The target is a flavin reductase like domain-containing protein from Hypericibacter adhaerens: MLRRTLRSLITGVTVVTTFDAEGKPRGFTANSFTSVSLEPPLVLVCIAHRAGSFPAFRAARHFAINILSESQAEISQRFASPLPDKFAGIEYRDETDKAPLIAGSLAWLDCHRHDAVEAGDHLILIGEVTRLGHQDARPLGYCGGDYLRFDSLRPASPAGARAPAASSFTPDARHGGRNP

The starting binder is a nanobody: QVQLVESGGGVVQPGRSLRLSCAASGSIFSNNLMGWYRQAPGKQRELVASIVGTRSSTNYADSVKGRFTISRDNSKNTMYLQMNSLKPEDTAVYYCYAVHGKYEFGQPVDSKVYWGQGTQVTVSS

Computed backbone of the complex, before any changes:
């Protein structure tokens, strides 16, 4: 009943990423993302205790929140599933050696863990945003248990225009952009 | 109740093509993630390709990018894998899969993975 009622809330979709203690990339899909504070810049996301990646995120001191674009429904469902080998074929950057940044995402938030709060069957991860970026892309929306198609909120910028997103805060890029 | 039946496997020479099919029955449809894994002898099962919708979101393992194409035909409830420029390294049992269930609260809820029985693909001279 609770889950059915909550399906009425339109949300974006994120994939939250980190490296585990063995240096392997881990991630989970979340639509529980919320901004918390501007000063300091805090955000939160919730992870279930039963999630396969839970031990990695419980221990993580750094994580990234990848806000998905309209083209990334497959990534959304893959990281929400019990499938093995979830990073197969996924291009990501590792600019700080702390968390994967998934290529093609609408936006990303690189976080240092500010706090972690137990709340029933979930852990609330509160992150302080240390770096961020975005690009001009349409968001992946979720409501009613399905992905949304937006009748244009406004027309997209003309094709071929440079994407000015992500230029406001850009760390040094790594070679390859894949697990070294 | 979901059942997946693969077909189209066989023995082919390197450089040739095959098209695998996966017919789905039950409650799996275009909104659900579907795809292919493969397993070579003595190796773990690995992702080959995946799709949500008919063409809206796909992904491929690096080893098959540019050679394999996944697609769906909703009118037939069937998913396809077009495999071009086949190599001996592509020899494996190919399993179609489907994920049934959706996430809520940003977490998987009642997600289940259904697997077909597999179809053998052998690439040898």
């Amino acid at each position: 009943m609770l889950r059915r009622t909550l399906r009425s809330l339109i949300t974006g979709v994120t994939v939250v990423t980190t490296f585990d203690a063995e240096g392997k990339p881990r991630g989970f899909t979340a639509n529980s993302f919320t901004s918390v504070s501007l000063e300091p810049p805090l955000v939160l996301v919730c992870i279930a205790h039963r999630a396969g990646s839970f031990p990695a995120f419980r221990a993580a001191r750094h994580f990234a929140i990848n806000i998905l674009s309209e083209s990334q429904a497959e990534i959304s469902q893959r990281f929400a599933s019990p499938l093995p080998d979830k990073f197969a074929g996924i291009e990501y950057r590792d600019e700080t050696d702390k968390a994967p940044l998934i290529a093609g995402s609408l936006a990303w938030l690189d976080c240092h863990r500010h706090d972690a709060v137990e709340a029933g069957d979930h852990l609330i991860l509160i992150g302080e945003v240390t770096r961020l970026g975005h690009q001009d892309a349409r968001p992946l929306g979720y409501c009613g248990g399905d992905y949304l198609r937006f009748d244009s909120l406004r027309p997209a910028s003309p094709a071929g225009a440079r994407a000015p997103a992500a230029s406001s805060f850009t760390p040094d890029a790594r070679h390859g952009g894949r697990n070294p | 109740q979901v059942q997946l039946v693969e077909s189209g496997g066989g023995v082919v020479q390197p450089g040739r093509s095959l098209r695998l099919s996966c017919a789905a029955s039950g409650s799996i449809f275009s909104n659900n993630l579907m795809g292919w894994y493969r397993q070579a002898p003595g190796k773990q099962r690995e992702l080959v390709a995946s799709i949500v919708g008919t063409r809206s979101s796909t992904n491929y393992a690096d080893s098959v990018k540019g050679r394999f194409t996944i697609s769906r035909d909703n009118s037939k409830n069937t998913m396809y894998l077009q495999m071009n420029s086949l190599k001996p390294e592509d020899t494996a049992v190919y399993y179609c899969y489907a994920v049934h269930g959706k996430y809520e609260f940003g977490q998987p809820v009642d997600s289940k993975v259904y697997w077909g029985q597999g179809t053998q693909v052998t690439v040898s001279s």

Residues are numbered sequentially along each chain, not by an antibody scheme, and mutations are always in the binder. All structures and outcomes here are computed, with nothing measured in the lab.

The site centers on a target helix running from A73 to A80, which the binder's CDR1 and CDR2 meet around target E74 and Q77. Binder framework and CDR3 residues cover L83 in the target loop that follows. The long CDR3 also reaches target N31, Y142 and H122, and the N-terminal helix bearing R3, L6 and R7.

## Mutant 1

With V99->S and Y103->F, both in CDR3, the design ranks better than the start. V99 packs against target S81 and L83, whereas serine only grazes the surface. Y103 lies against target A80 and Y142; phenylalanine keeps Y142, including a backbone hydrogen bond, and trades A80 for V13, T29 and N31. Losing the hydroxyl may let the ring settle into this partly nonpolar pocket, though either mutation could be responsible. The backbone of binder G101 also gains a hydrogen bond to target Q77. Both mutations carry forward in the running best.

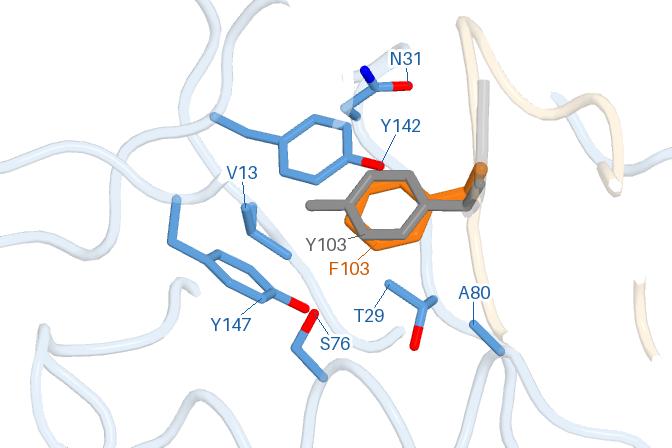
Y103->F near target V13, T29, N31 and Y142, with the old side chain gray, the new one orange and target residues blue. Dashes in these pictures mark polar contacts in a single prediction; the text counts only contacts that most of the models share.

## Mutant 2

Combining S56->G in CDR2 with the reversion F103->Y ranks worse than the running best. Position 56 has no consistent target contact either way. Tyrosine hydrogen-bonds to target S76 and regains A80, but leaves V13. This fits a preference for the plain ring, although glycine may also cost something by loosening CDR2. Neither mutation is kept.

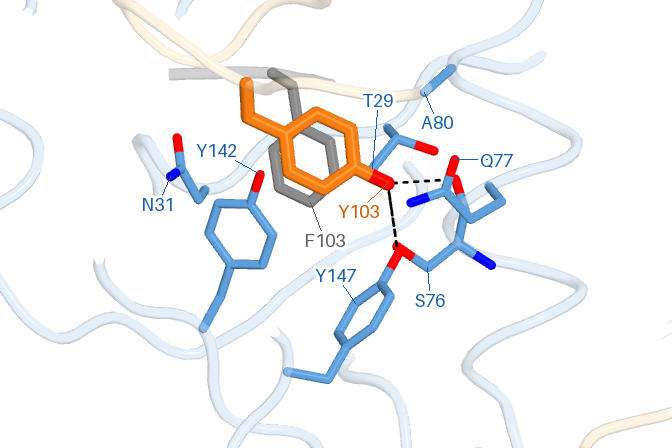
F103->Y beside target T29, S76, A80 and Y142.

## Mutant 3

L33->N in CDR1 and N59->Q in CDR2 rank far worse and are dropped. L33 rests on target E74 and Q77; asparagine keeps Q77, adding a backbone hydrogen bond, but loses E74. Position 59 packs against target E74 with either amide. Binder N31 also loses its hydrogen bond to target D146. Removing leucine's nonpolar cover from the helix is a plausible cause, but is not tested alone.

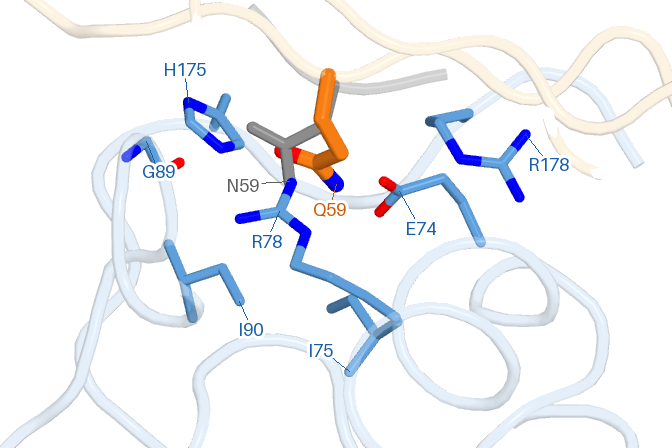
N59->Q near target E74, I75 and R78.

## Mutant 4

The pair S57->H in CDR2 and F103->R ranks far worse, so the running best stands. The small S57 hydrogen-bonds to the target backbone at S71, A73 and E74. Histidine bonds to the backbone of target E70 instead, while still touching S71 and A73. Arginine retains only target Y142 from the ring's contacts. A charge is probably a poor fit for that pocket, and histidine may be too bulky to replace serine.

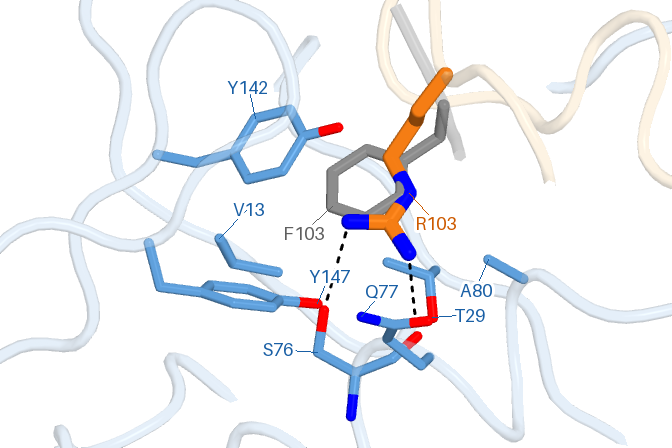
F103->R near target V13, T29 and Y142.

## Mutant 5

Y97->R and F103->K, both in CDR3, rank far worse and are discarded. In the running best, Y97 lies against target L83 and F103 occupies its pocket. The mutant cannot be placed reliably, so its contacts are unknown. Exchanging both rings for positive charges presumably removes useful nonpolar packing.

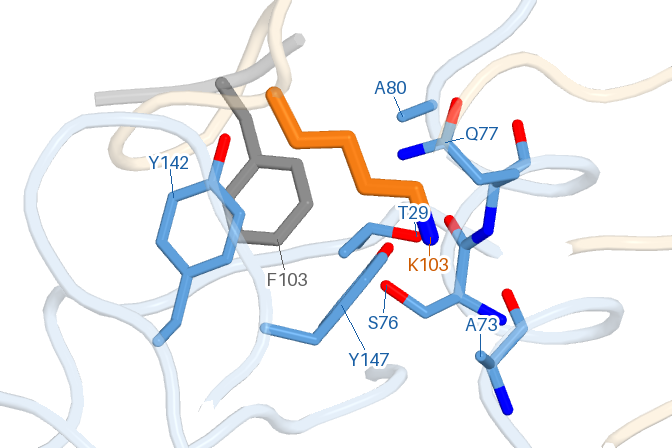
F103->K, with the mutant laid onto the earlier design's pose, near target T29, A80 and Y142.

## Mutant 6

Pairing L33->I with F103->K also ranks far worse, and neither is retained. Isoleucine keeps leucine's contacts with target E74 and Q77 and adds R78 and L83. Lysine merely brushes target Y142, and binder G101 loses its bond to target Q77. Since position 33 stays well packed, the vacated pocket is the likelier cause, consistent with mutants 4 and 5.

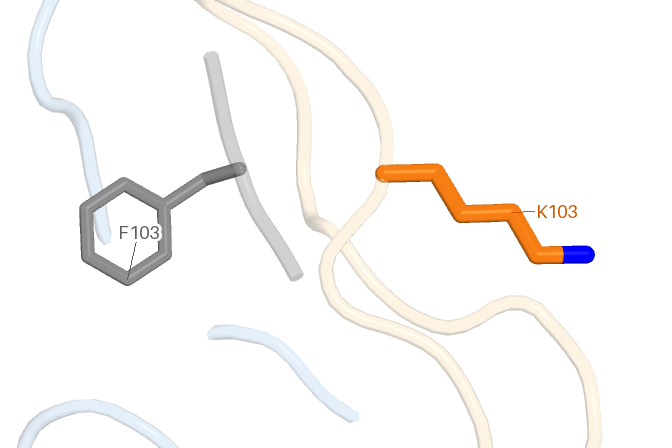
F103->K, with the old binder laid onto the new pose and no target residue close enough to draw.

## Mutant 7

S56->G and S57->G together rank worse, leaving the running best in place. Position 56 again has no lasting contact. Glycine at 57 gives up serine's hydrogen bonds to the target backbone and only skims target E74. The missing hydroxyl may explain the result, as may the flexibility of adjacent glycines.

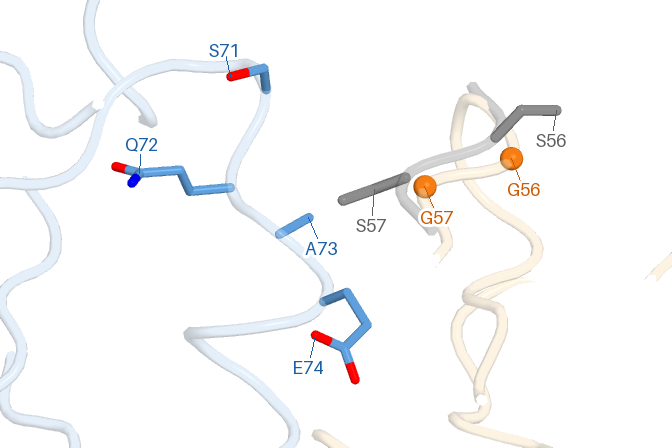
S56->G and S57->G beside target S71, Q72, A73 and E74.

## Mutant 8

The ranking is about the same with R55->Q in CDR2 and V113->L in CDR3, which are not carried forward. R55 sits near the like charge of target R149, while glutamine has no stable partner. V113 touches target P82 and L83, and leucine keeps L83. The apparent repulsion seems to matter little, and either aliphatic side chain appears adequate at 113.

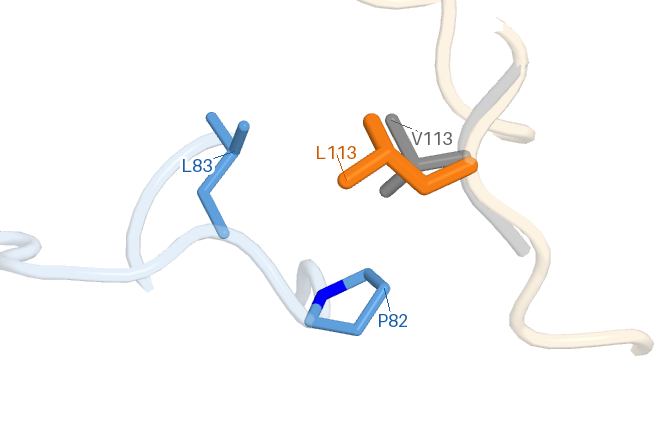
V113->L against target P82 and L83.

## Mutant 9

S50->V and S57->I, both in CDR2, rank far worse and are set aside. In the running best, S50 hydrogen-bonds to target E74 and S57 to the target backbone around it. No dependable pose emerges for the mutant. Branched nonpolar side chains cannot supply those bonds and may crowd the start of the helix.

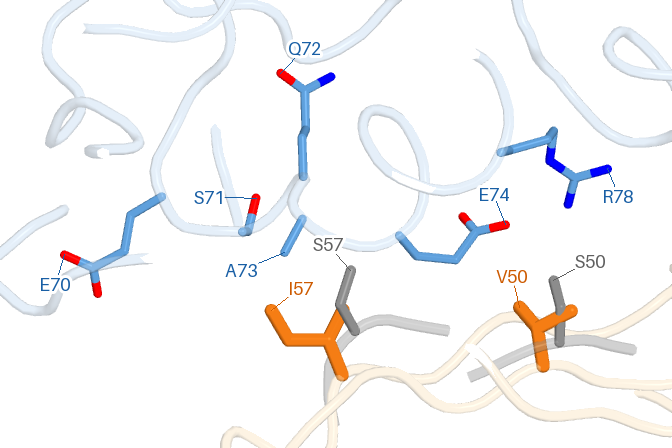
S50->V and S57->I near target S71, A73, E74 and R78.

## Mutant 10

N32->A in CDR1 with R55->D leaves the ranking essentially unchanged, and the running best stays. N32 is only in glancing contact with target Q77, and alanine has no regular partner. Aspartate removes the like-charge pairing with target R149 but forms no lasting salt bridge. Both positions look peripheral.

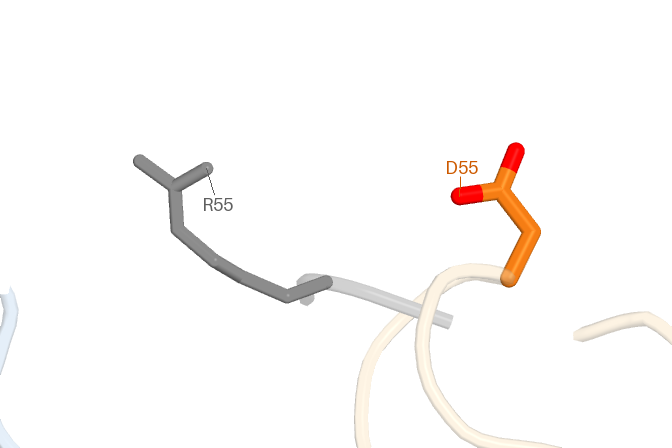
R55->D, with the old binder laid onto the new pose and no target residue near enough to show.

## Mutant 11

A mutant carrying L33->T and, in CDR3, F105->W ranks far worse and is dropped. Threonine hydrogen-bonds to target Q77 but loses E74, much as asparagine does. F105 packs on target L6 and bonds through its backbone to target N31; tryptophan spreads over L6, L9, T11 and N31 without that bond. Binder N31 again loses target D146. The resemblance to mutant 3 points toward a small polar residue at 33 as the problem, though the larger ring may contribute.

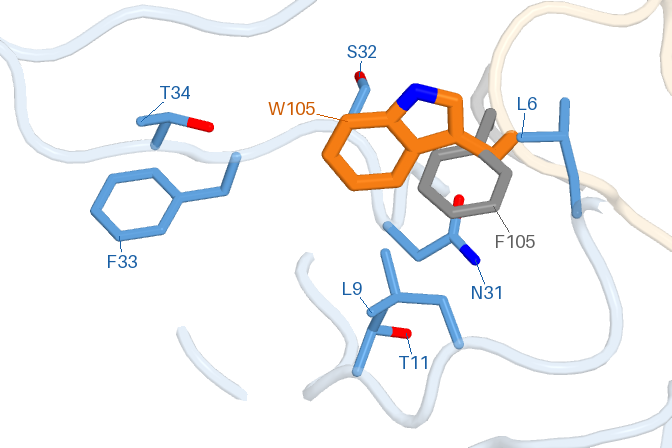
F105->W among target L6, L9, T11 and N31.

## Mutant 12

E104->Y and V109->Y in CDR3 rank about level with the running best and are not kept. E104 forms a salt bridge with target R7, whereas tyrosine lies against target R3 and L6. At 109, a faint touch on target R3 becomes firmer packing. The new ring contacts may offset the lost charge pair.

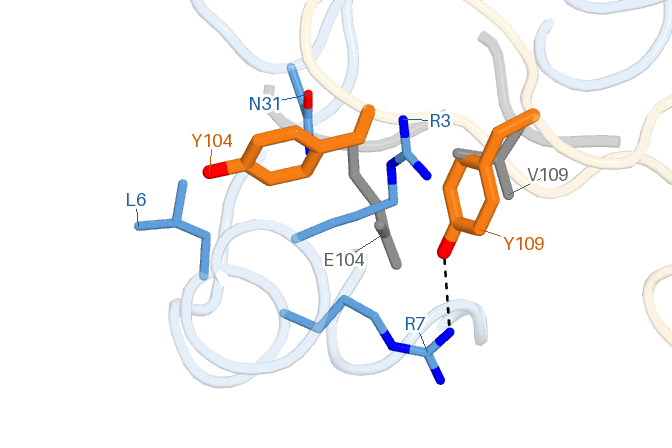
E104->Y and V109->Y near target R3, L6 and R7.

## Mutant 13

F105->S with V113->L makes little difference to the ranking, so neither carries forward. Serine loses the ring's packing on target L6, but its backbone keeps the bond to target N31 and adds one to H122. Leucine covers target P82 and L83 as valine does. Position 105 seems to work largely through its backbone.

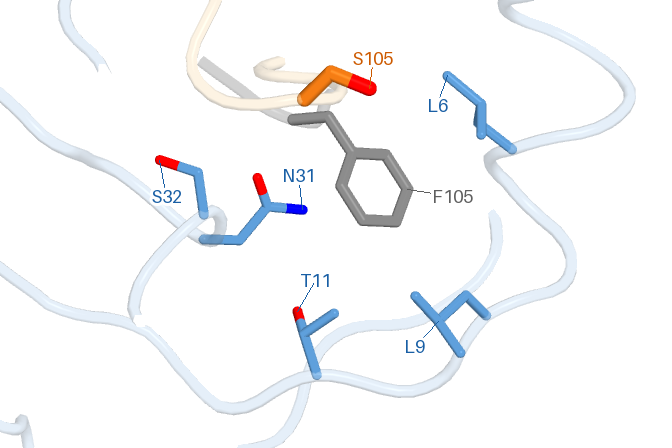
F105->S near target L6, N31 and S32.

## Mutant 14

With N31->F in CDR1 and F105->Q, the design ranks worse, and the running best is retained. Binder N31 hydrogen-bonds to target D146 and the backbone of G145; phenylalanine finds no steady partner. Glutamine at 105 loses target L6 but makes the same backbone bonds as the tolerated serine in mutant 13. That suggests the cost lies at binder position 31.

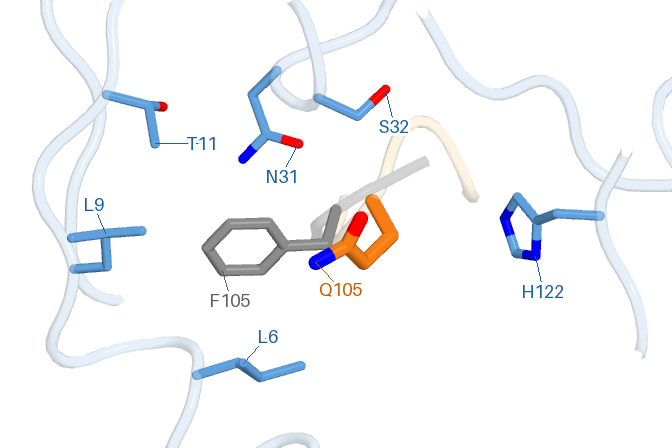
F105->Q near target L6, N31 and H122.

## Mutant 15

N32->T in CDR1 and Q107->D in CDR3 rank better, and both enter the running best. Threonine loses asparagine's faint contact with target Q77. Q107 packs against target H122, while aspartate forms salt bridges with target R3 and R50. Binder D110 also pairs with target R50, and binder F103 gains target Y147. Matching these arginines with negative charge is the likely benefit, although Q107->D is not tested alone.

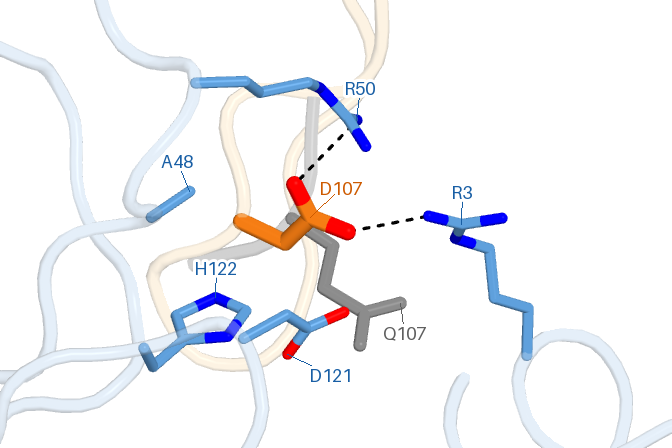
Q107->D near target R3, R50 and H122.

## What the target wants

The best design overall is mutant 15, carrying N32->T, V99->S, Y103->F and Q107->D: QVQLVESGGGVVQPGRSLRLSCAASGSIFSNTLMGWYRQAPGKQRELVASIVGTRSSTNYADSVKGRFTISRDNSKNTMYLQMNSLKPEDTAVYYCYASHGKFEFGDPVDSKVYWGQGTQVTVSS

It ranks better than the start, and its predicted interface is moderately confident.

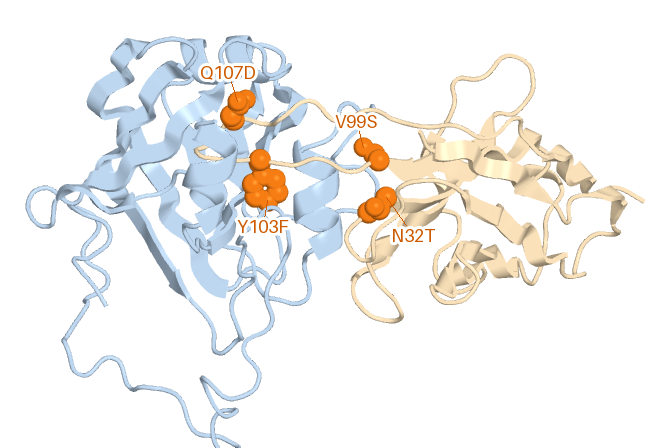
The whole final complex, with the target pale blue, the binder pale orange and side chains that differ from the start as orange spheres.

Because the mutations come in pairs, preferences at single positions are inferences. The predictions favor phenylalanine at binder 103, against target V13, T29, N31, Y142 and Y147, and acidic CDR3 residues, notably D107, facing target R3 and R50. They favor keeping binder L33 over target E74 and Q77, small hydroxyl side chains at binder 50 and 57 by the start of that helix, and binder N31 bonded to target G145 and D146. Binder Y37, Y97, V113 and W115 give target L83 a nonpolar cover that appears worth preserving.

Binder positions 32 and 55 look tolerant, as does 105 when its backbone bond to target N31 survives. The predictions disfavor positive charge at binder 103, small polar residues at 33, and bulky side chains in place of the serines at 50 and 57.